# Designing a minibinder for a DUF4440 protein

The target is a DUF4440 domain-containing protein from Alphaproteobacteria.

Target sequence: MKQDLELIRGLEEELFKPSVRASPEALDRLLADGFVEFGRSGGVYEKAAVIRSLVGDSSEQRDVPAARDFVLRSLADDVVLLTYLSFRVANGREERHTLRSSIWRFIDGRWQMVFHQGTPAGPQT

Starting binder: MKYSKKALEKMRKLREKARKIIEEKGGNSLVIFSKDKPIIIQINGEASKEIFELLKEFGISSDNVEVIPLNPNVPGLLYVFKLTEEEKKKFFQ

Folding the sequences together gives this model.
């Protein structure tokens, strides 16, 4: 399997798309069955709960997240760590900076996300 | 690559015990097994000693551990155990 920054970044960016976030089927293919997300207060949210939350939120008008500073690091032949800065753009400025970490694993012939965590990194207004 | 039934049971037991230890210390854990069988453990909190003792119970040494920040400016470390060939045989028999 190839560990290509552009490949893994592209998969991560699929999760930014409103059409993907509104689709339980698309989310199910991108998230591994053991997927977890760590919340800022120590909560652990499993795949089914994360999908329900994303699909439930998809009815709102939302800015599509933007991101930069992607870095890929190999943890094993079939496990990678992707880090990046996410934000929204409002009036030409980056707002709501969030440091993002995802772990992707190659499972059943495709990369699937096994872990995600976002940590606010500045003014949240 | 398929893991043996015995190895799958060891993986389940290791995850369950690691989660319990880390939760008792107020941390969060994630344990990932890879195809070439490193063990990857995220540890938030003060559970590293207990986790290394648990890994010894499963025949895994701490000698080849790489410690990686989860993100440069965020608390959180990944402990990546690169298993020796002998450790792979012991764990996945």
């Amino acid at each position: 399997m190839k560990q290509d920054l552009e490949l893994i970044r592209g998969l991560e960016e699929e999760l930014f798309k409103p059409s993907v976030r509104a689709s339980p089927e698309a989310l199910d293919r991108l998230l591994a069955d053991g997927f977890v997300e760590f919340g800022r207060s120590g909560g652990v949210y499993e795949k089914a709960a994360v999908i329900r939350s994303l699909v439930g939120d998809s009815s709102e008008q939302r800015d599509v997240p933007a991101a930069r500073d992607f870095v890929l690091r190999s943890l094993a032949d079939d496990v990678v760590l992707l880090t990046y800065l996410s934000f929204r753009v409002a009036n030409g400025r980056e707002e709501r900076h969030t440091l993002r970490s995802s772990i992707w694993r190659f499972i059943d012939g495709r990369w699937q996300m096994v872990f995600h965590q976002g940590t606010p990194a500045g003014p949240q207004t | 690559m398929k893991y043996s039934k015995k190895a799958l049971e060891k993986m389940r037991k290791l995850r369950e015990k690691a989660r319990k230890i880390i939760e008792e210390k107020g941390g969060n854990s994630l344990v990932i097994f890879s195809k070439d069988k490193p063990i990857i453990i995220q540890i938030n909190g003060e559970a590293s000693k207990e986790i290394f003792e648990l890994l010894k119970e499963f025949g895994i040494s701490s000698d080849n551990v790489e410690v990686i920040p989860l993100n440069p400016n965020v608390p959180g470390l990944l402990y990546v155990f690169k298993l020796t060939e002998e450790e792979k045989k012991k764990f996945f028999q």

All structures and binding outcomes here are computed predictions, not measurements.

## The binder's strands and loops

What happens when the binder's phenylalanine 33 goes to valine and serine 34 to aspartate? The pair is predicted to destabilize the complex severely, and the starting design remains the template, the best design so far. Phe33, in the first strand, makes a backbone hydrogen bond to the target's Arg105, while Ser34 grazes the target's Asp78 and its neighbors. An aspartate there might be repelled, but the variant cannot be placed reliably enough to tell.

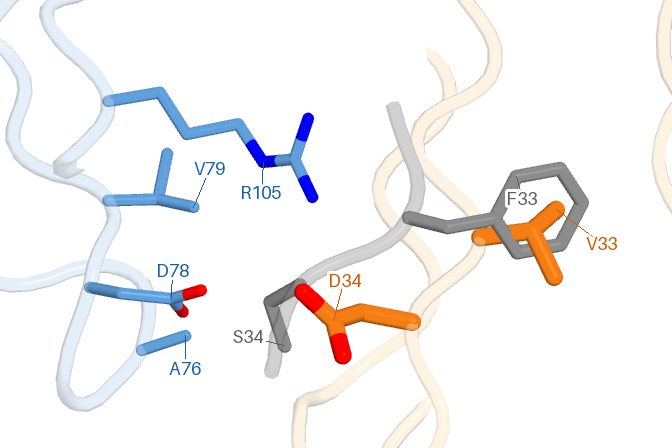
Serine 34 to aspartate and phenylalanine 33 to valine, overlaid on the earlier pose near the target's Ala76, Asp78, Val79 and Arg105, with old side chains gray, new ones orange and target residues blue. Throughout, dashed lines are the polar contacts of just the one model drawn; the discussion ignores those that don't recur across predictions.

How about three strand mutations: isoleucine 32 to leucine, isoleucine 40 to threonine and glutamate 66 to tyrosine? Predicted affinity is far lower. In the template, Ile32 rests against the target's Ile103, Glu66 forms a salt bridge with the target's Arg73, and Ile40 makes no lasting contact. Tyrosine cannot supply that negative charge, though the new binding mode is too uncertain to single out a cause.

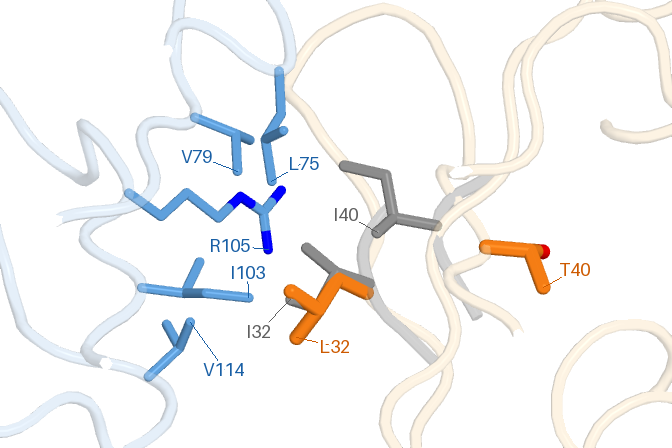
Isoleucine 32 to leucine and isoleucine 40 to threonine, with the target's Leu75, Val79, Ile103, Arg105 and Val114.

Can the loops take tyrosine 3 to glutamate, aspartate 36 to asparagine and leucine 70 to aspartate? The calculation strongly disfavors the set and finds no dependable placement for it. Tyr3 has no regular target partner, and Asn36 would remove a like charge near the target's Asp77. Leu70, however, lies against the target's Ser101 and Phe115, where burying a charge could be costly.

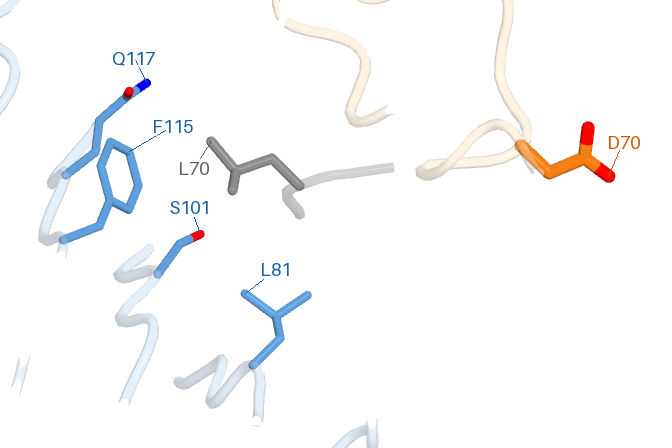
Leucine 70 to aspartate, overlaid on the earlier pose with the target's Leu81, Ser101, Phe115 and Gln117.

What of isoleucine 32 to serine, leucine 78 to phenylalanine and lysine 82 to glutamate? Together they are predicted to be very harmful. Lys82 has no steady target contact, but Ile32 meets the target's Ile103, and Leu78, in the fourth strand, meets the target's Leu75. Serine offers little nonpolar surface and phenylalanine may crowd its site, although without a trustworthy pose these are guesses.

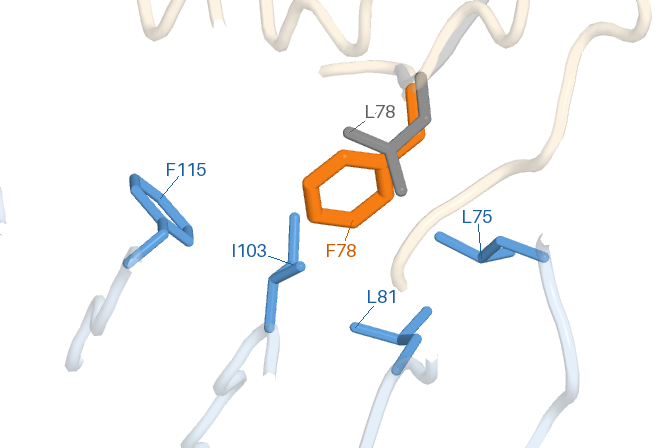
Leucine 78 to phenylalanine, with the target's Leu75, Leu81, Ile103 and Phe115.

## The interface and the helices beyond it

Where do isoleucine 43 to valine, phenylalanine 52 to tyrosine and proline 72 to lysine lead? This round is predicted to stabilize the complex, and the variant becomes the template. Positions 43, in the second strand, and 52, in the second helix, show no steady target contact before or after. Lys72 newly brushes the target's Leu99 and Gln124, while the target's Gln117 gains contact with the binder's Leu70 and a hydrogen bond to the backbone of its Pro75. Removing a proline may let this loop settle, but no mutation is tested alone.

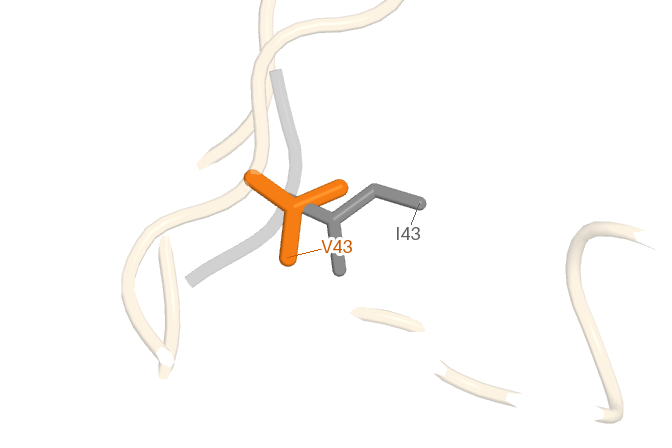
Isoleucine 43 to valine, with no target residue near enough to draw.

What follows from leucine 78 to isoleucine, together with phenylalanine 92 to tyrosine? Predicted affinity is higher, and both are carried forward. Ile78 covers the target's Leu75 and Leu81, as leucine did, and position 92, in the third helix, stays out of contact. The binder's Ile32 picks up the target's Arg105, while the Pro75 hydrogen bond disappears. Isoleucine generally suits strands, but these contacts do not show which mutation matters.

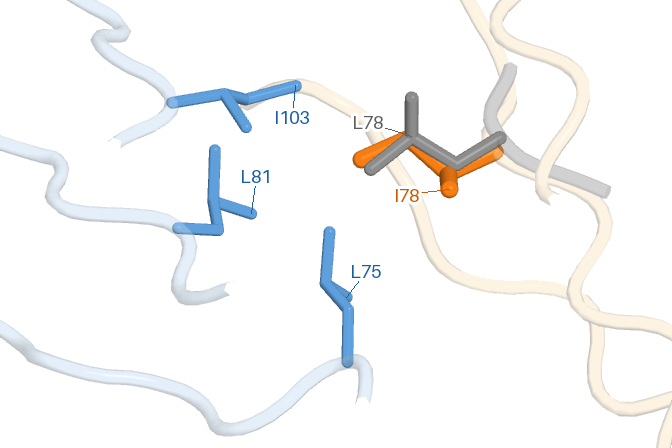
Leucine 78 to isoleucine, with the target's Leu75, Leu81 and Ile103.

How does phenylalanine 33 to methionine fare alone? It is predicted to be deleterious. The backbone hydrogen bond to the target's Arg105 survives, so the contacts offer no explanation. Perhaps the ring supports the binder's own structure in a way that a flexible chain cannot.

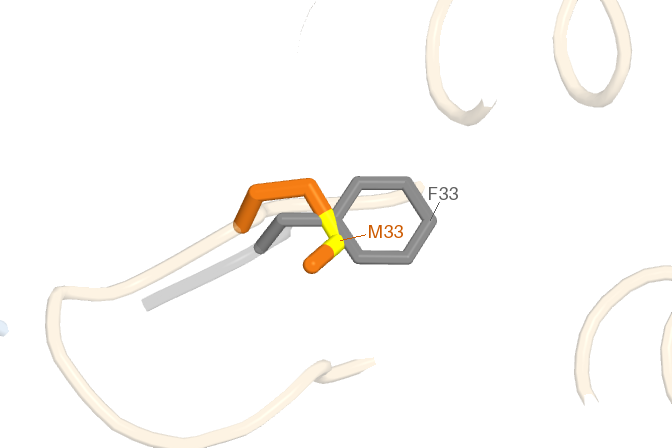
Phenylalanine 33 to methionine, with no target residue within drawing range.

Does lysine 49 to glutamate, in the second helix, make a difference? The mutation is predicted to be beneficial and joins the template. Neither side chain has a steady target contact. Reversing a charge on this lysine-rich binder might improve its internal or long-range electrostatics, but that is an inference.

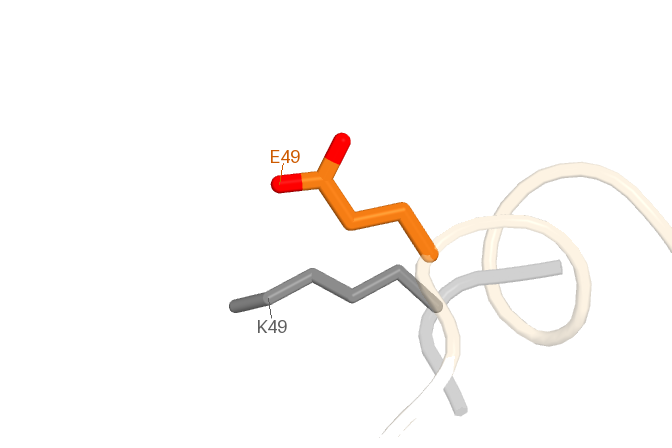
Lysine 49 to glutamate, with no target residue close enough to show.

## Facing the target's Leu75 and Arg105

What if lysine 37 goes to arginine and isoleucine 78 back to leucine? The pair is predicted to be neutral, so the template stays. Arg37 keeps lysine's loop contact with the target's Ala76 and adds a hydrogen bond to the backbone of the target's Leu75. Leu78 meets the same two target leucines as isoleucine. Either both mutations matter little or their effects cancel.

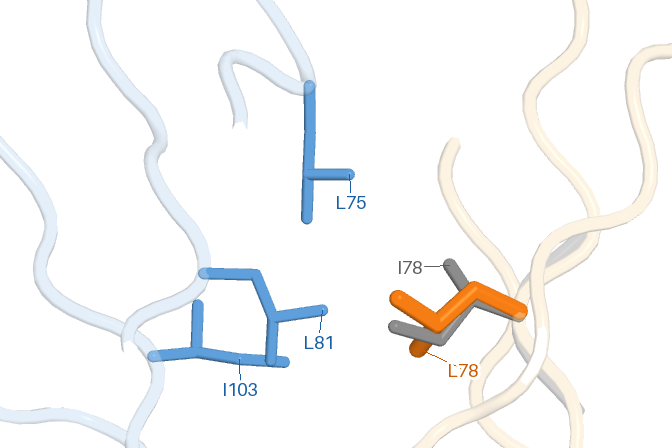
Isoleucine 78 to leucine, with the target's Leu75, Leu81 and Ile103.

How does the first strand respond to phenylalanine 33 to glutamate? Predicted affinity falls sharply. The backbone bond to the target's Arg105 persists, but the binder's Ile32 trades its contact with Arg105 for one with the target's Val114. Despite its opposite charge, glutamate forms no salt bridge with the arginine. Losing the ring may instead let the strand shift.

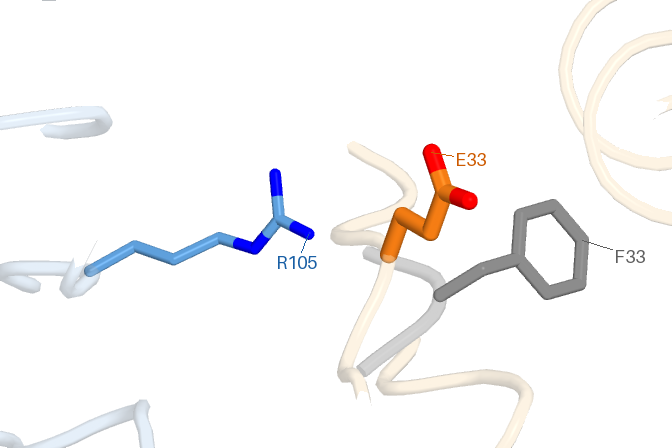
Phenylalanine 33 to glutamate, with the target's Arg105.

And phenylalanine 33 to leucine? This is strongly disfavored by the calculation. Again the backbone bond holds while Ile32 moves from the target's Arg105 to Val114. Since leucine and methionine are both nonpolar, the position seems to need phenylalanine's shape as well as its hydrophobicity.

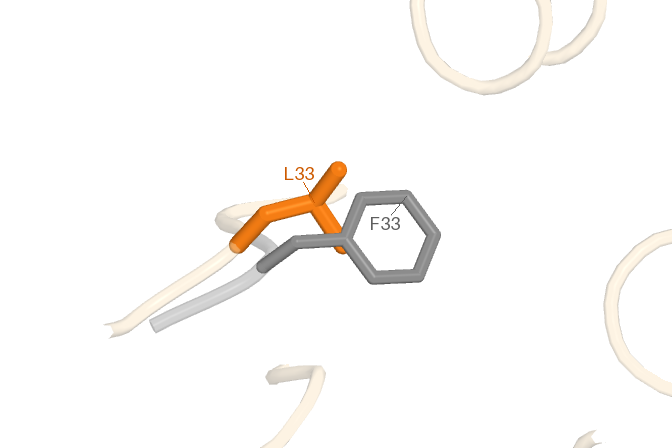
Phenylalanine 33 to leucine, with no target residue near enough to appear.

## Around the binder's 70s loop and the target's Phe115

What does leucine 70 to asparagine do? It is predicted to destabilize the complex greatly. Asn70 keeps the backbone hydrogen bond to the target's Ser101 and adds side-chain bonds to the target's Ser101 and Gln117. However, leucine's packing against Ser101 and Phe115 is gone, and the binder's Asn71 loses its own bond to Ser101. The new polar contacts apparently cannot repay those losses.

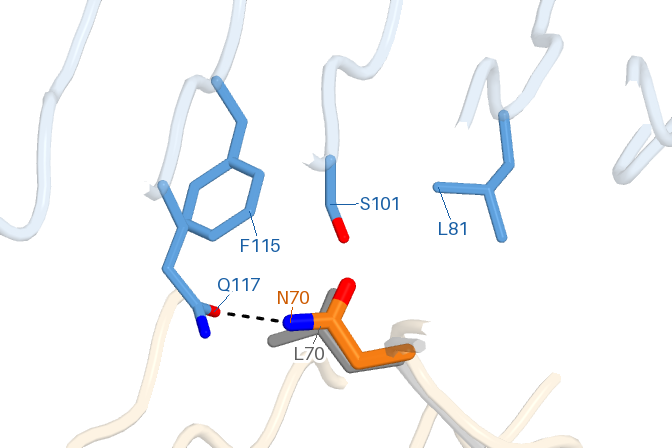
Leucine 70 to asparagine, with the target's Leu81, Ser101, Phe115 and Gln117.

How do two aromatic loop mutations fare, lysine 37 to tyrosine and lysine 72 to phenylalanine? The combination is predicted to be harmful. Tyr37 retains contact with the target's Ala76 and gains a hydrogen bond to the backbone of the target's Leu75, while Phe72, like lysine, only skims the target's Leu99. These contacts leave the decline unexplained.

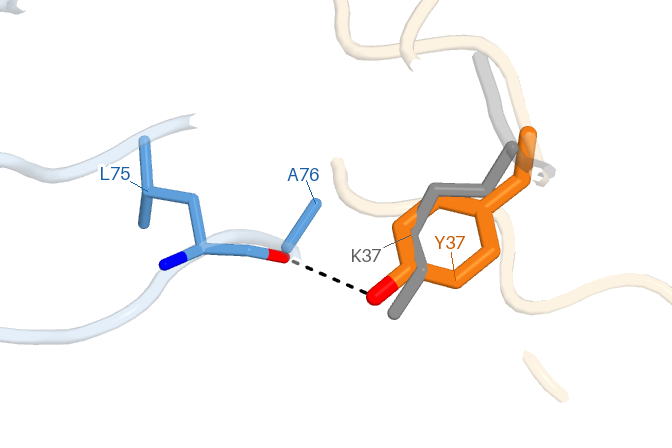
Lysine 37 to tyrosine, with the target's Leu75 and Ala76.

What comes of leucine 70 to serine with lysine 72 to methionine? Predicted affinity is much lower. Ser70 preserves the backbone bond to the target's Ser101 but none of leucine's packing, and Met72 remains at the fringe of the target's Leu99. The binder's Asn71 loses its bonds to the target's Arg100 backbone and Ser101, and the binder's Val74 leaves Leu99. The loop appears to loosen, plausibly because serine is so small, though methionine may contribute.

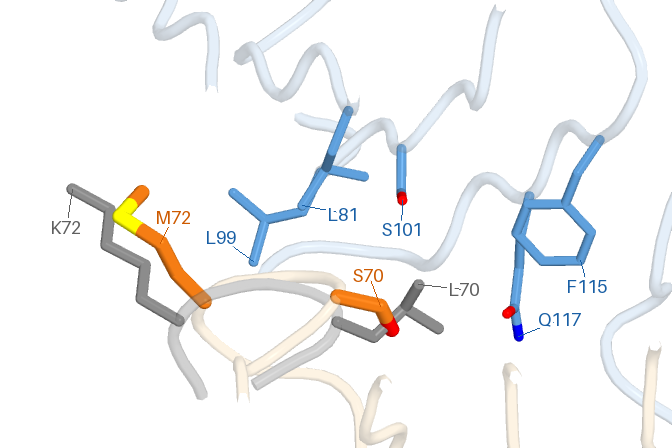
Leucine 70 to serine and lysine 72 to methionine, with the target's Leu81, Leu99, Ser101, Phe115 and Gln117.

What about phenylalanine 33 to valine combined with leucine 70 to phenylalanine? The calculation disfavors the pair. Val33 keeps the backbone bond to the target's Arg105. Phe70 still lies against the target's Ser101 and Phe115, but its backbone bond to Ser101 breaks, as do the bonds from the binder's Asn71 to the target's Arg100 and Ser101.

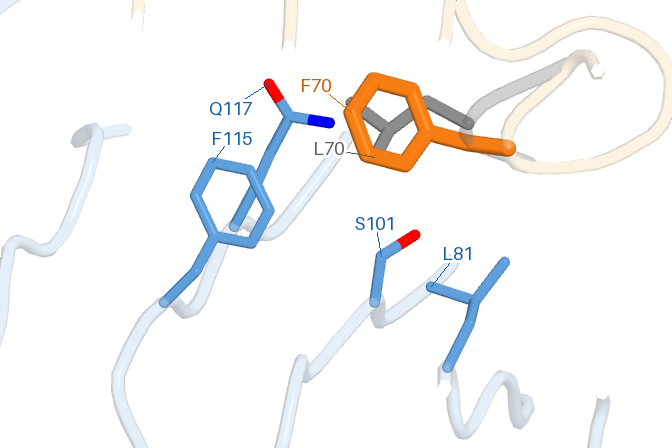
Leucine 70 to phenylalanine in the double mutant, with the target's Leu81, Ser101, Phe115 and Gln117.

What does leucine 70 to phenylalanine do by itself? It is predicted to be highly deleterious. The same loop hydrogen bonds vanish although the packing remains, suggesting that the larger ring pushes the loop off the target's strand. The contacts do not explain why the penalty is milder with Val33 present.

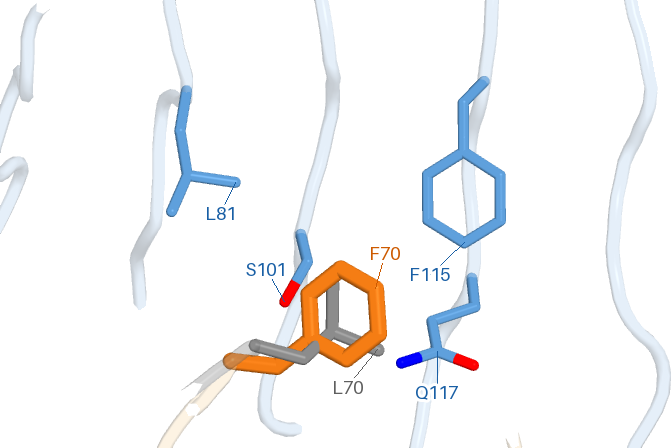
Leucine 70 to phenylalanine alone, with the target's Leu81, Ser101, Phe115 and Gln117.

How do the strands handle leucine 30 to asparagine and isoleucine 78 to valine? Predicted affinity is lower. Leu30 spans the target's Val36 and Phe115, whereas Asn30 reaches only Val36. Val78 loses the target's Leu81 and scarcely reaches Leu75. Both mutations reduce nonpolar coverage, so either could be responsible.

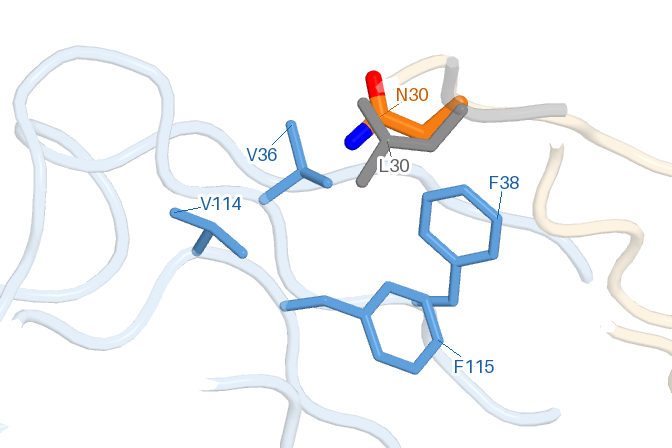
Leucine 30 to asparagine, with the target's Val36, Phe38, Val114 and Phe115.

What is the effect of leucine 70 to tryptophan? The mutation is predicted to be very harmful. The binder shifts, and Trp70 lands against the target's Thr83 and Leu99, giving up leucine's contacts with Ser101 and Phe115. The binder's Leu30 also parts from the target's Val36, and its Ile41 from Phe115. The bulky ring probably cannot fit the original site.

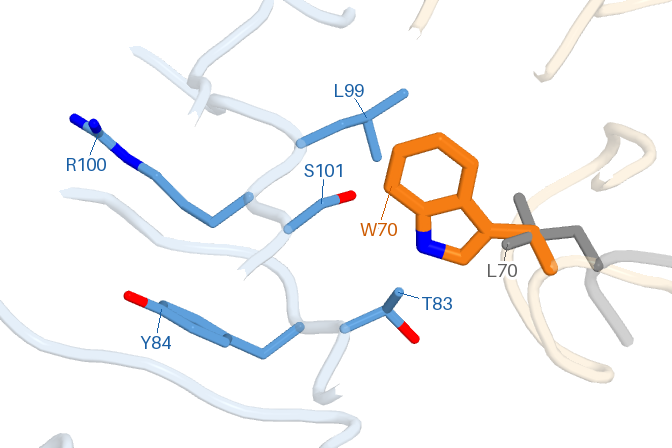
Leucine 70 to tryptophan, with the old binder overlaid on the new pose near the target's Thr83, Tyr84, Leu99, Arg100 and Ser101.

## What this target wants

The best design is the template from round eight, carrying Val43, Glu49, Tyr52, Lys72, Ile78 and Tyr92. The calculation favors it strongly over the start and models its interface with confidence.

Final binder: MKYSKKALEKMRKLREKARKIIEEKGGNSLVIFSKDKPIIIQVNGEASEEIYELLKEFGISSDNVEVIPLNKNVPGLIYVFKLTEEEKKKFYQ

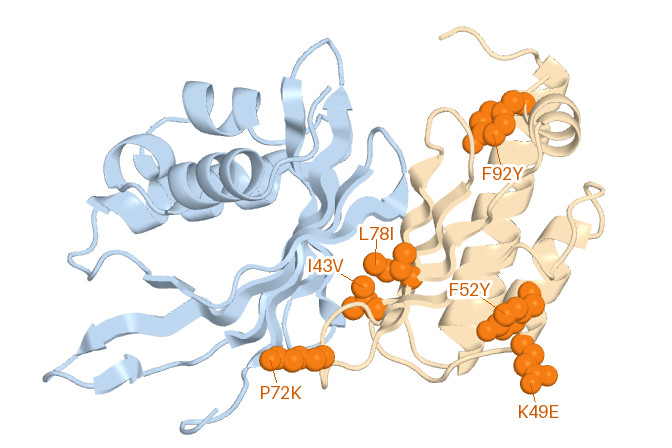
The final complex, with the target pale blue, the binder pale orange and side chains that differ from the start as orange spheres.

The predictions favor nonpolar side chains laid across the target's strands. The binder's Leu30, Ile41 and Val43 gather around the target's Phe115, Ile39 lies against the target's Leu75 and Val79, and position 78 covers the target's Leu75 and Leu81, where isoleucine or leucine appears suitable. The binder's Glu66 pairs with the target's Arg73, and its Ile32 rests on Arg105, though neither is tested alone.

The clearest predicted preferences are at binder positions 70 and 33. Leucine at 70 fits against the target's Phe115 while leaving its own backbone and Asn71 able to bond with Ser101. Phenylalanine is favored at 33, even though its target contact runs through the backbone. Away from the interface, glutamate is favored over lysine at 49.

The calculations advise against polar or aromatic replacements for Leu70, against removing the Phe33 ring, and against trading hydrophobic coverage for extra hydrogen bonds.